# Substitutions in a Minibinder Against a DUF2783 Domain

The starting design was a 72-residue helical minibinder set against a DUF2783 domain-containing protein from the Rhizobium/Agrobacterium group.

Target: MANTSTHMDVLCAEDIDTLRLVFDQFCEAHQRARSDTDMEICANIMVRLYQSGERDLAALTTACENALRRDIAIGA

Starting design: PSKKDQILAIMKEGAKKLDPRNQKIFEEKIKALEKSESPEAEDKAITLAIIFGGLLSDKDARETLKKVRAVL

In silico complex, binder last:
Amino acid sequence: MANTSTHMDVLCAEDIDTLRLVFDQFCEAHQRARSDTDMEICANIMVRLYQSGERDLAALTTACENALRRDIAIGA
Amino acid sequence: PSKKDQILAIMKEGAKKLDPRNQKIFEEKIKALEKSESPEAEDKAITLAIIFGGLLSDKDARETLKKVRAVL
Repeated sequence: MANTSTHMDVLCAEDIDTLRLVFDQFCEAHQRARSDTDMEICANIMVRLYQSGERDLAALTTACENALRRDIAIGA
Repeated sequence: PSKKDQILAIMKEGAKKLDPRNQKIFEEKIKALEKSESPEAEDKAITLAIIFGGLLSDKDARETLKKVRAVL
């Protein structure tokens, strides 16, 4: 097991609640449906960052905003 | 059955694909939402399903979320 400087692989119940609230607020702020494919990508980013040890909720949100801007700009 | 109940049933089936600790956590969250009479319970179930998909392999996530989308 080489878990020397990285994240936890498993989220606790409180982490799931936190991610849900952050994701819901993100979808609402962007006026997007939770089931939107872009929002699913953002949820994946949030989950993976949280598993890697990121606990700053603003950083989770910023990473998703950057991904949306890149994805939309690239697809345009 | 309601959209909430259909989504939660899909998640119960998909949760078998999680590691045992995550499976337990999500099954407890699913049970709480099954019992909920809150008007927000459906939205919470949708969000839970999306977060749940982030913990699955890409193949299992696509299958589970495809079924959830079909309910919506």

From the binder's second helix, I25, F26 and K29 covered the target's C12, A13 and I16, with K29 forming a salt bridge to target D17. Along the third helix, D43, I46, T47, I50 and I51 met a target surface comprising L19, R20, F23, D24, R34 and V47. From the fourth, R69 reached target T37 and E40. All structures and binding effects were computational predictions, with nothing measured experimentally.

## 1. F26->M

The first step made the substitution F26->M in the binder's second helix, replacing a ring that rested on target I16. The complex was predicted to bind less tightly, so the starting design remained the current lead. The variant could not be placed reliably on the target, leaving the cause unresolved.

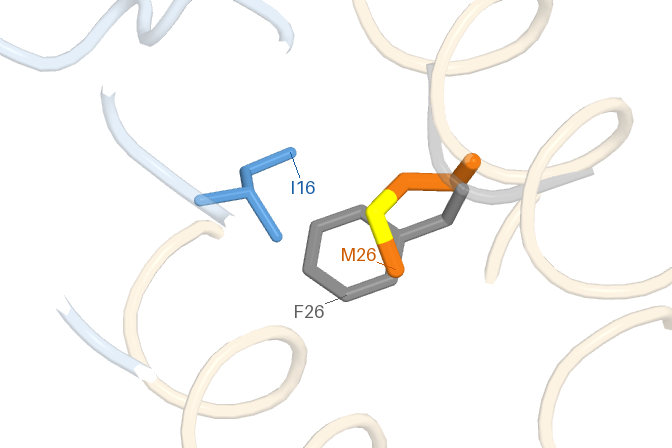
F26->M beside target I16, with the old side chain in gray, the new in orange and target residues in blue. Only one of the repeated predictions is pictured each time, with dashes for its possible hydrogen bonds; some don't hold up in repeat predictions, and the text doesn't count them.

## 2. I46->Q

I46->Q replaced a third-helix isoleucine lying against target R34. The variant was predicted to associate more readily and became the current lead. Glutamine kept that contact, while binder L48 gained target R20, binder L65 gained target E40, and binder T47 lost target F23. A polar amide probably suited the charged arginine better than a hydrocarbon did.

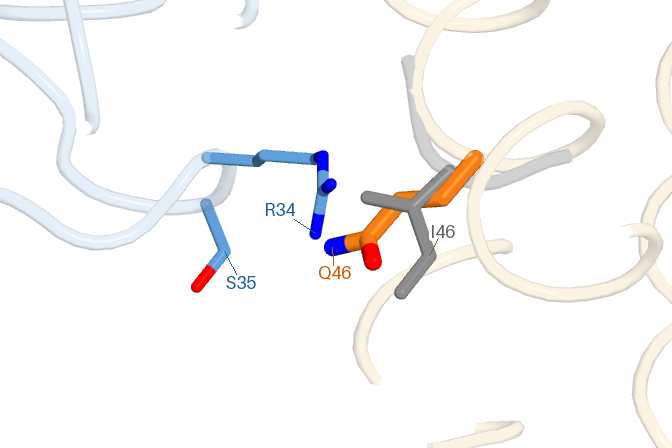
I46->Q with target R34 and S35.

## 3. I50->F

I50->F enlarged a third-helix residue that touched target F23 and R34. It weakened predicted binding and was set aside. The ring contacted target F23 and E40, but binder positions 43, 46 and 50 all lost their packing against target R34, suggesting that the added bulk disturbed the neighboring fit.

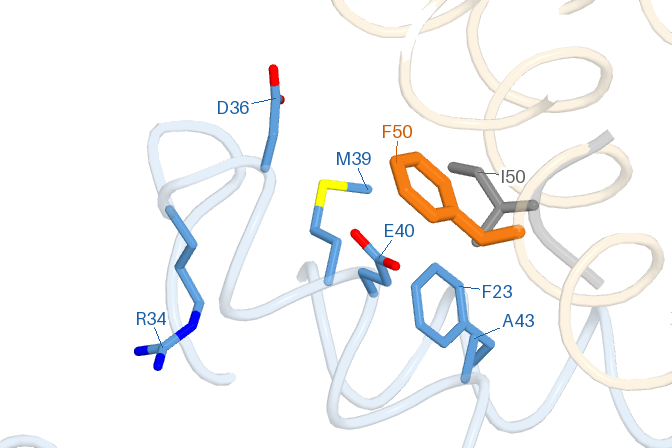
I50->F among target F23, R34, E40 and nearby residues.

## 4. T47->G and I50->P

T47->G removed a third-helix side chain that lay against target R20 and D24 and hydrogen-bonded to D24 and R34, while I50->P altered the neighbor of target F23 and R34. Predicted affinity showed a large improvement, and both were carried forward. G47 only grazed the target, P50 retained target F23, and binder R69 gained packing with target T37, although binder D43 and Q46 lost theirs with target R34. Smaller residues may have let the helix settle better, but neither could be credited alone.

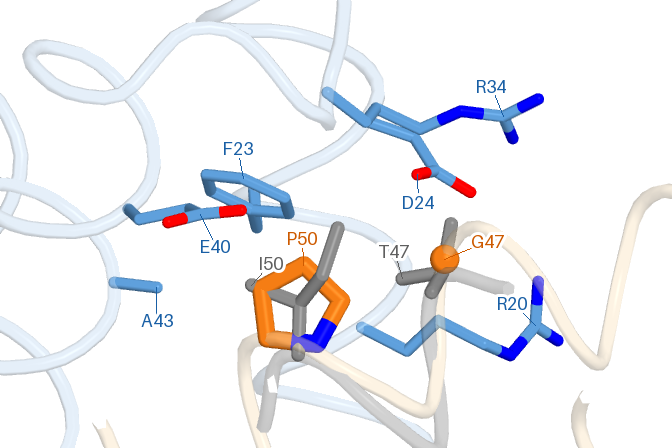
T47->G and I50->P facing target R20, F23, D24 and R34.

## 5. I51->T

I51->T changed a third-helix residue nestled among target I16, L19, R20, F23 and V47. Our model estimated that it greatly diminished binding, and isoleucine stayed. Threonine reached only target L19, while binder I25 picked up target I16. The smaller, polar side chain probably left this largely hydrophobic pocket underfilled.

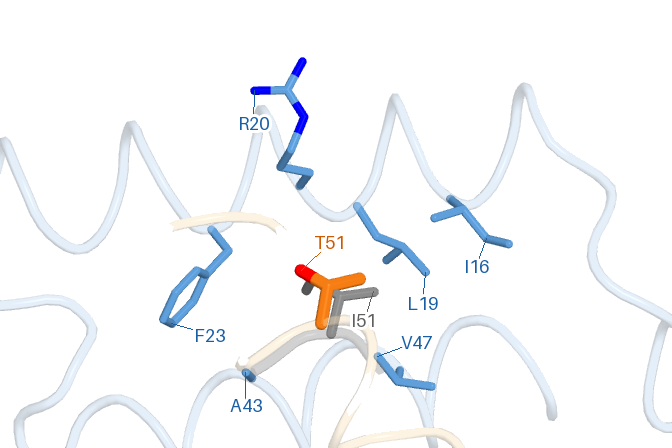
I51->T among target I16, L19, R20, F23 and V47.

## 6. R21->Y and P50->D

R21->Y changed a second-helix contact with target V10, and P50->D a third-helix contact with target F23. The complex was predicted to bind far less tightly, and neither was kept. No dependable binding arrangement emerged. A carboxylate beside an aromatic surface could have been costly, though the tyrosine may also have contributed.

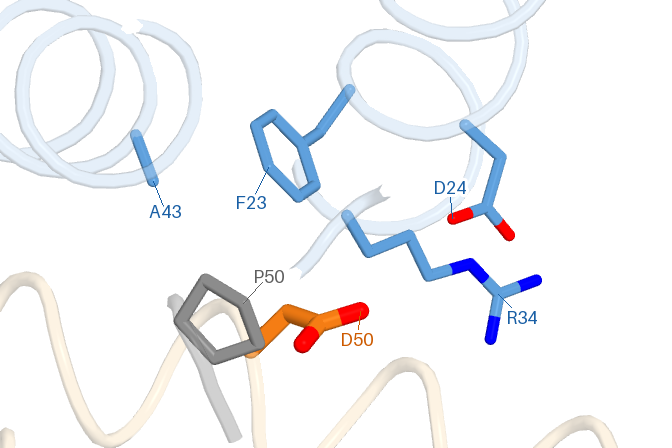
P50->D with target F23, D24, R34 and A43.

## 7. G47->L

G47->L added a side chain where the third helix skimmed target R20, F23, D24 and R34. The variant was expected to associate less readily, so glycine remained. Leucine pressed against these residues and binder Q46 regained packing with target R34, but binder I51 lost target R20. Despite the added contacts, bulk here may have hindered close seating of the helix.

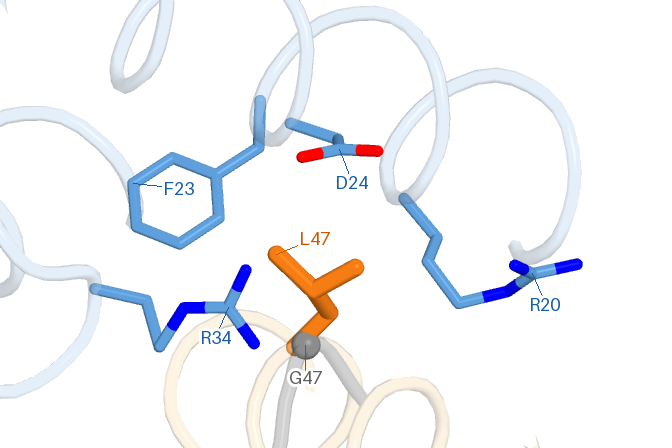
G47->L facing target R20, F23, D24 and R34.

## 8. I51->R

I51->R replaced the isoleucine held by target I16, L19, R20, F23 and V47. It sharply weakened predicted binding and was discarded. The variant had no trustworthy placement, plausibly because a long, charged side chain was ill suited to a nonpolar pocket bordered by target R20.

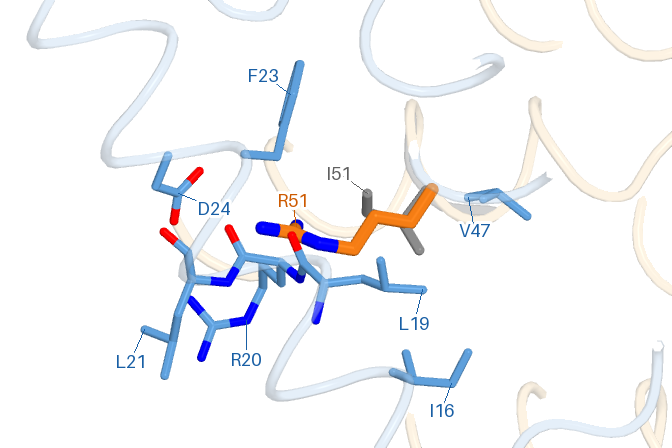
I51->R laid onto the earlier design's pose, with target I16, L19, R20, F23 and V47.

## 9. I51->K

I51->K put lysine in place of the same pocket-filling isoleucine. Computed affinity showed a steep decline from the current lead, which stood. The binding geometry was again uncertain. Together with threonine and arginine, lysine suggested that this site needed a hydrophobic occupant.

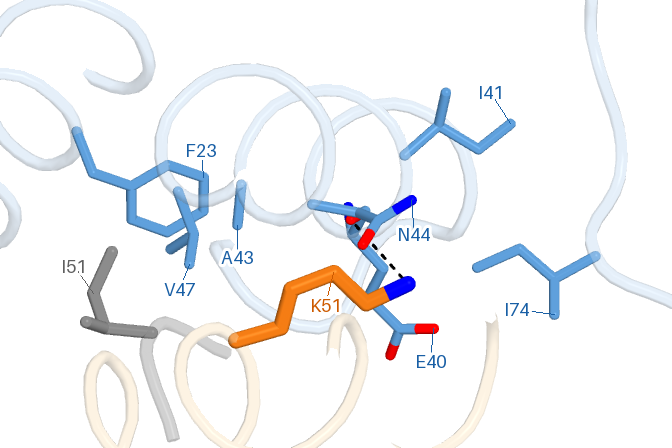
I51->K with target F23, E40, A43, N44 and V47.

## 10. F52->M

F52->M altered a third-helix residue with no consistent target contact. Our model estimated that it boosted binding, and the variant became the current lead. Methionine made no lasting contact either, so the interface did not explain the gain; an effect on the binder's internal packing was one possibility.

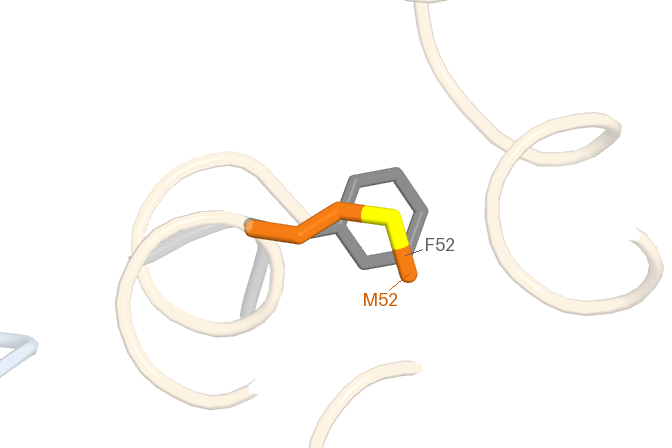
F52->M, with no target residue near enough to be drawn.

## 11. L48->E and G54->H

In the third helix, L48->E replaced a residue brushing target I16 and R20, and G54->H one brushing target N44, V47 and R48. The complex was predicted to bind less tightly, and both were dropped.

Binder E48 formed a salt bridge with target R20 but approached the like-charged D17. Binder H54 lay against target A43, N44 and V47, hydrogen-bonding to N44 and the E40 backbone. Amid other gains and losses, binder I51 left target I16 and binder K29 lost its hydrogen bond to target A13. Repulsion, crowding or both may have outweighed the new bonds.

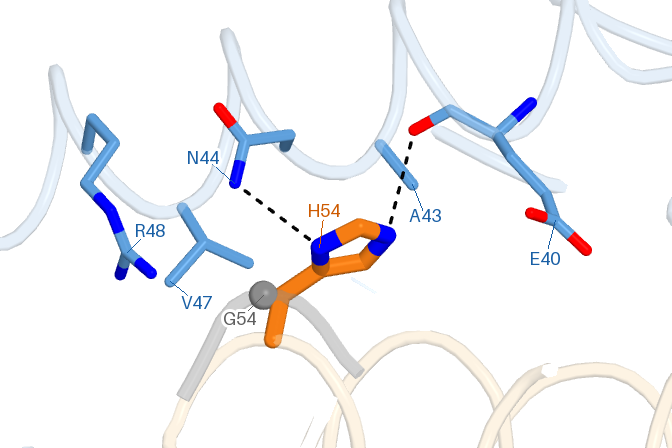
G54->H with target E40, A43, N44, V47 and R48.

## 12. G54->L

G54->L changed only the glycine near target N44, V47 and R48. The variant was predicted to associate far less readily and was not retained. It adopted no well-defined position on the target. Considered alongside histidine, leucine suggested that there was little room here for a large side chain.

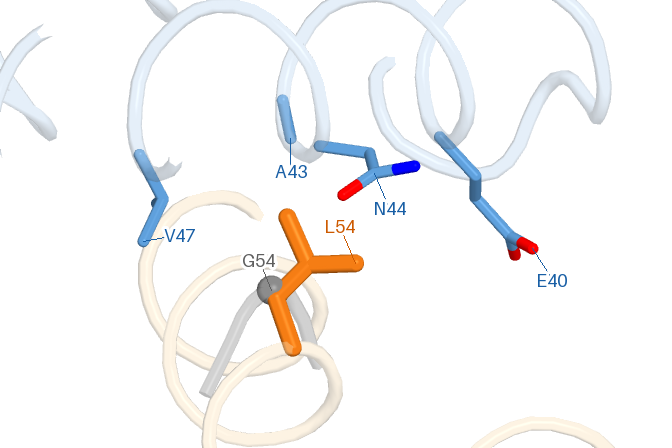
G54->L with target E40, A43, N44 and V47.

## 13. L72->P

L72->P changed the binder's terminal loop residue, which lightly touched target S35. It had essentially no effect on predicted binding, and the current lead stood. Proline made no persistent contact, and binder D43 no longer sat near the like-charged target D24. The terminus probably contributed little.

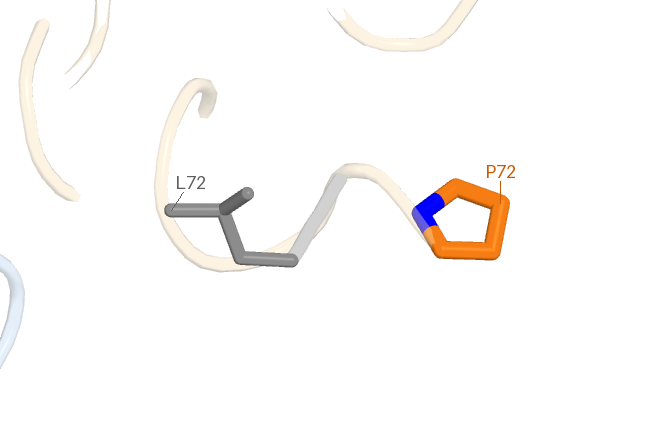
L72->P, with the old binder laid onto the new pose and no target residue close enough to draw.

## 14. N22->Y and L65->P

N22->Y replaced a second-helix residue grazing target L11, and L65->P a fourth-helix residue resting on target E40. Predicted affinity declined, and neither was adopted. Tyrosine met target V10 and L11, hydrogen-bonding to the L11 backbone, and proline kept target E40. Despite further contacts with target R20 and N44, binder D43 and Q46 lost hydrogen bonds to target R34. Those losses, or helix strain from proline, might explain the decline.

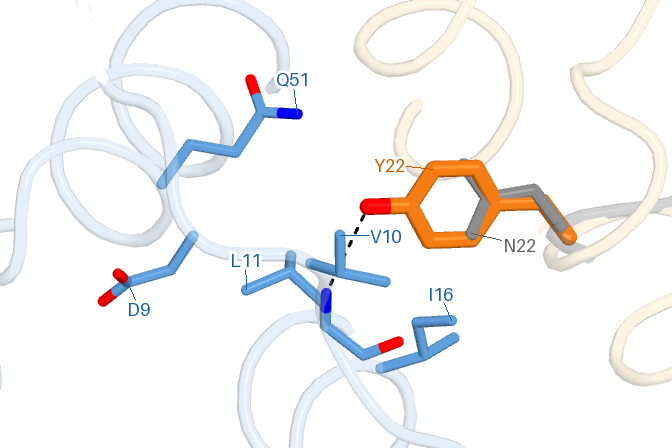
N22->Y with target D9, V10, L11, I16 and Q51.

## 15. F26->L

F26->L replaced the second-helix ring beside target I16. Our model estimated that binding was about unchanged, and phenylalanine stayed. Leucine had no stable target contact, suggesting that the ring's contact was dispensable and that methionine had fared worse for some other reason.

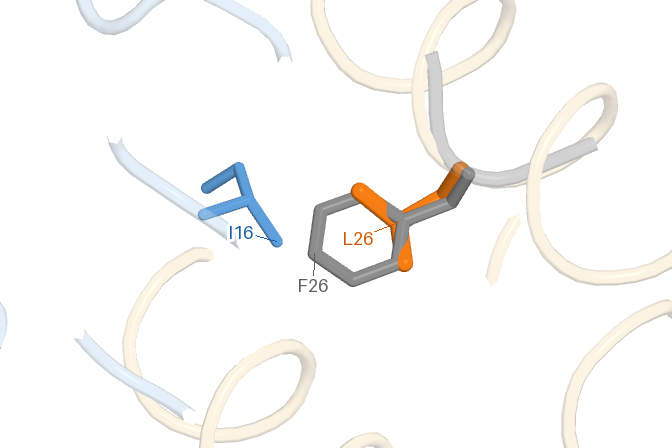
F26->L beside target I16.

## 16. K44->E

K44->E reversed the charge of a third-helix residue lying against target R20. The complex was predicted to bind about as tightly as the current lead, which was retained. Glutamate kept the contact without forming a salt bridge, and binder L48 also settled against R20. Charge at position 44 therefore appeared to matter little.

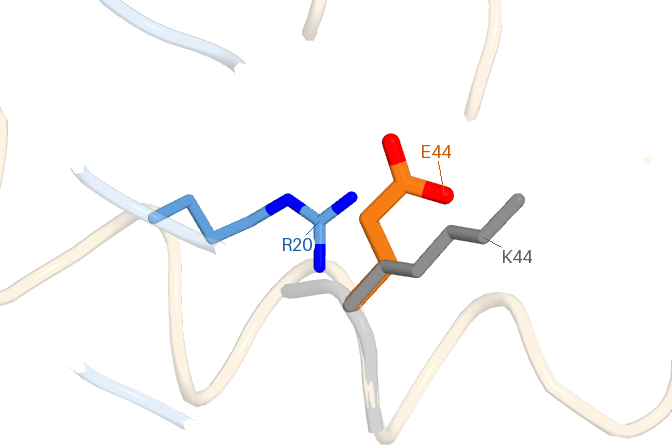
K44->E beside target R20.

## What the predictions favored

The best design overall combined I46->Q, T47->G, I50->P and F52->M, and its predicted binding was far better than that of the starting design.

Final design: PSKKDQILAIMKEGAKKLDPRNQKIFEEKIKALEKSESPEAEDKAQGLAPIMGGLLSDKDARETLKKVRAVL

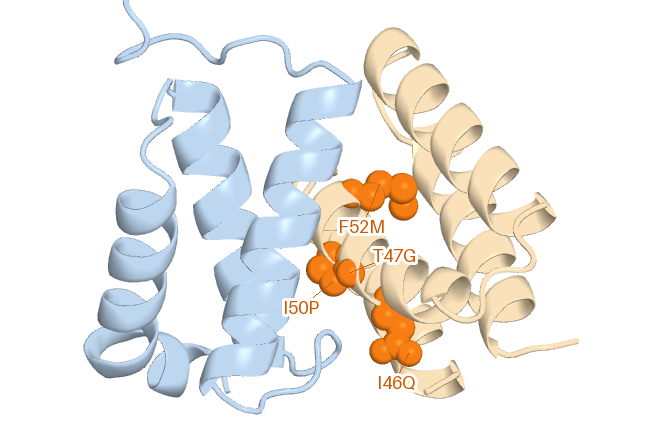
The whole final complex, with the target in pale blue, the binder in pale orange and side chains differing from the start as orange spheres.

The predictions favored an interface centered on the binder's third helix, with hydrophobic I51 filling the pocket of target I16, L19, R20, F23 and V47. Compact binder residues flanked it: glycine at 47 and 54, and proline at 50, which was introduced only together with G47. Polar Q46 hydrogen-bonded to target R34, and methionine was preferred at binder position 52 without steady target contact.

On either side, the favored design held binder R21 and I25 against the target stretch from V10 to A13, and formed salt bridges from binder K29 to target D17 and from binder R69 to target E40, although none of these positions was varied alone. The predictions argued against polar or charged residues at binder position 51 and bulky ones at 47, 50 and 54, even where that bulk added contacts.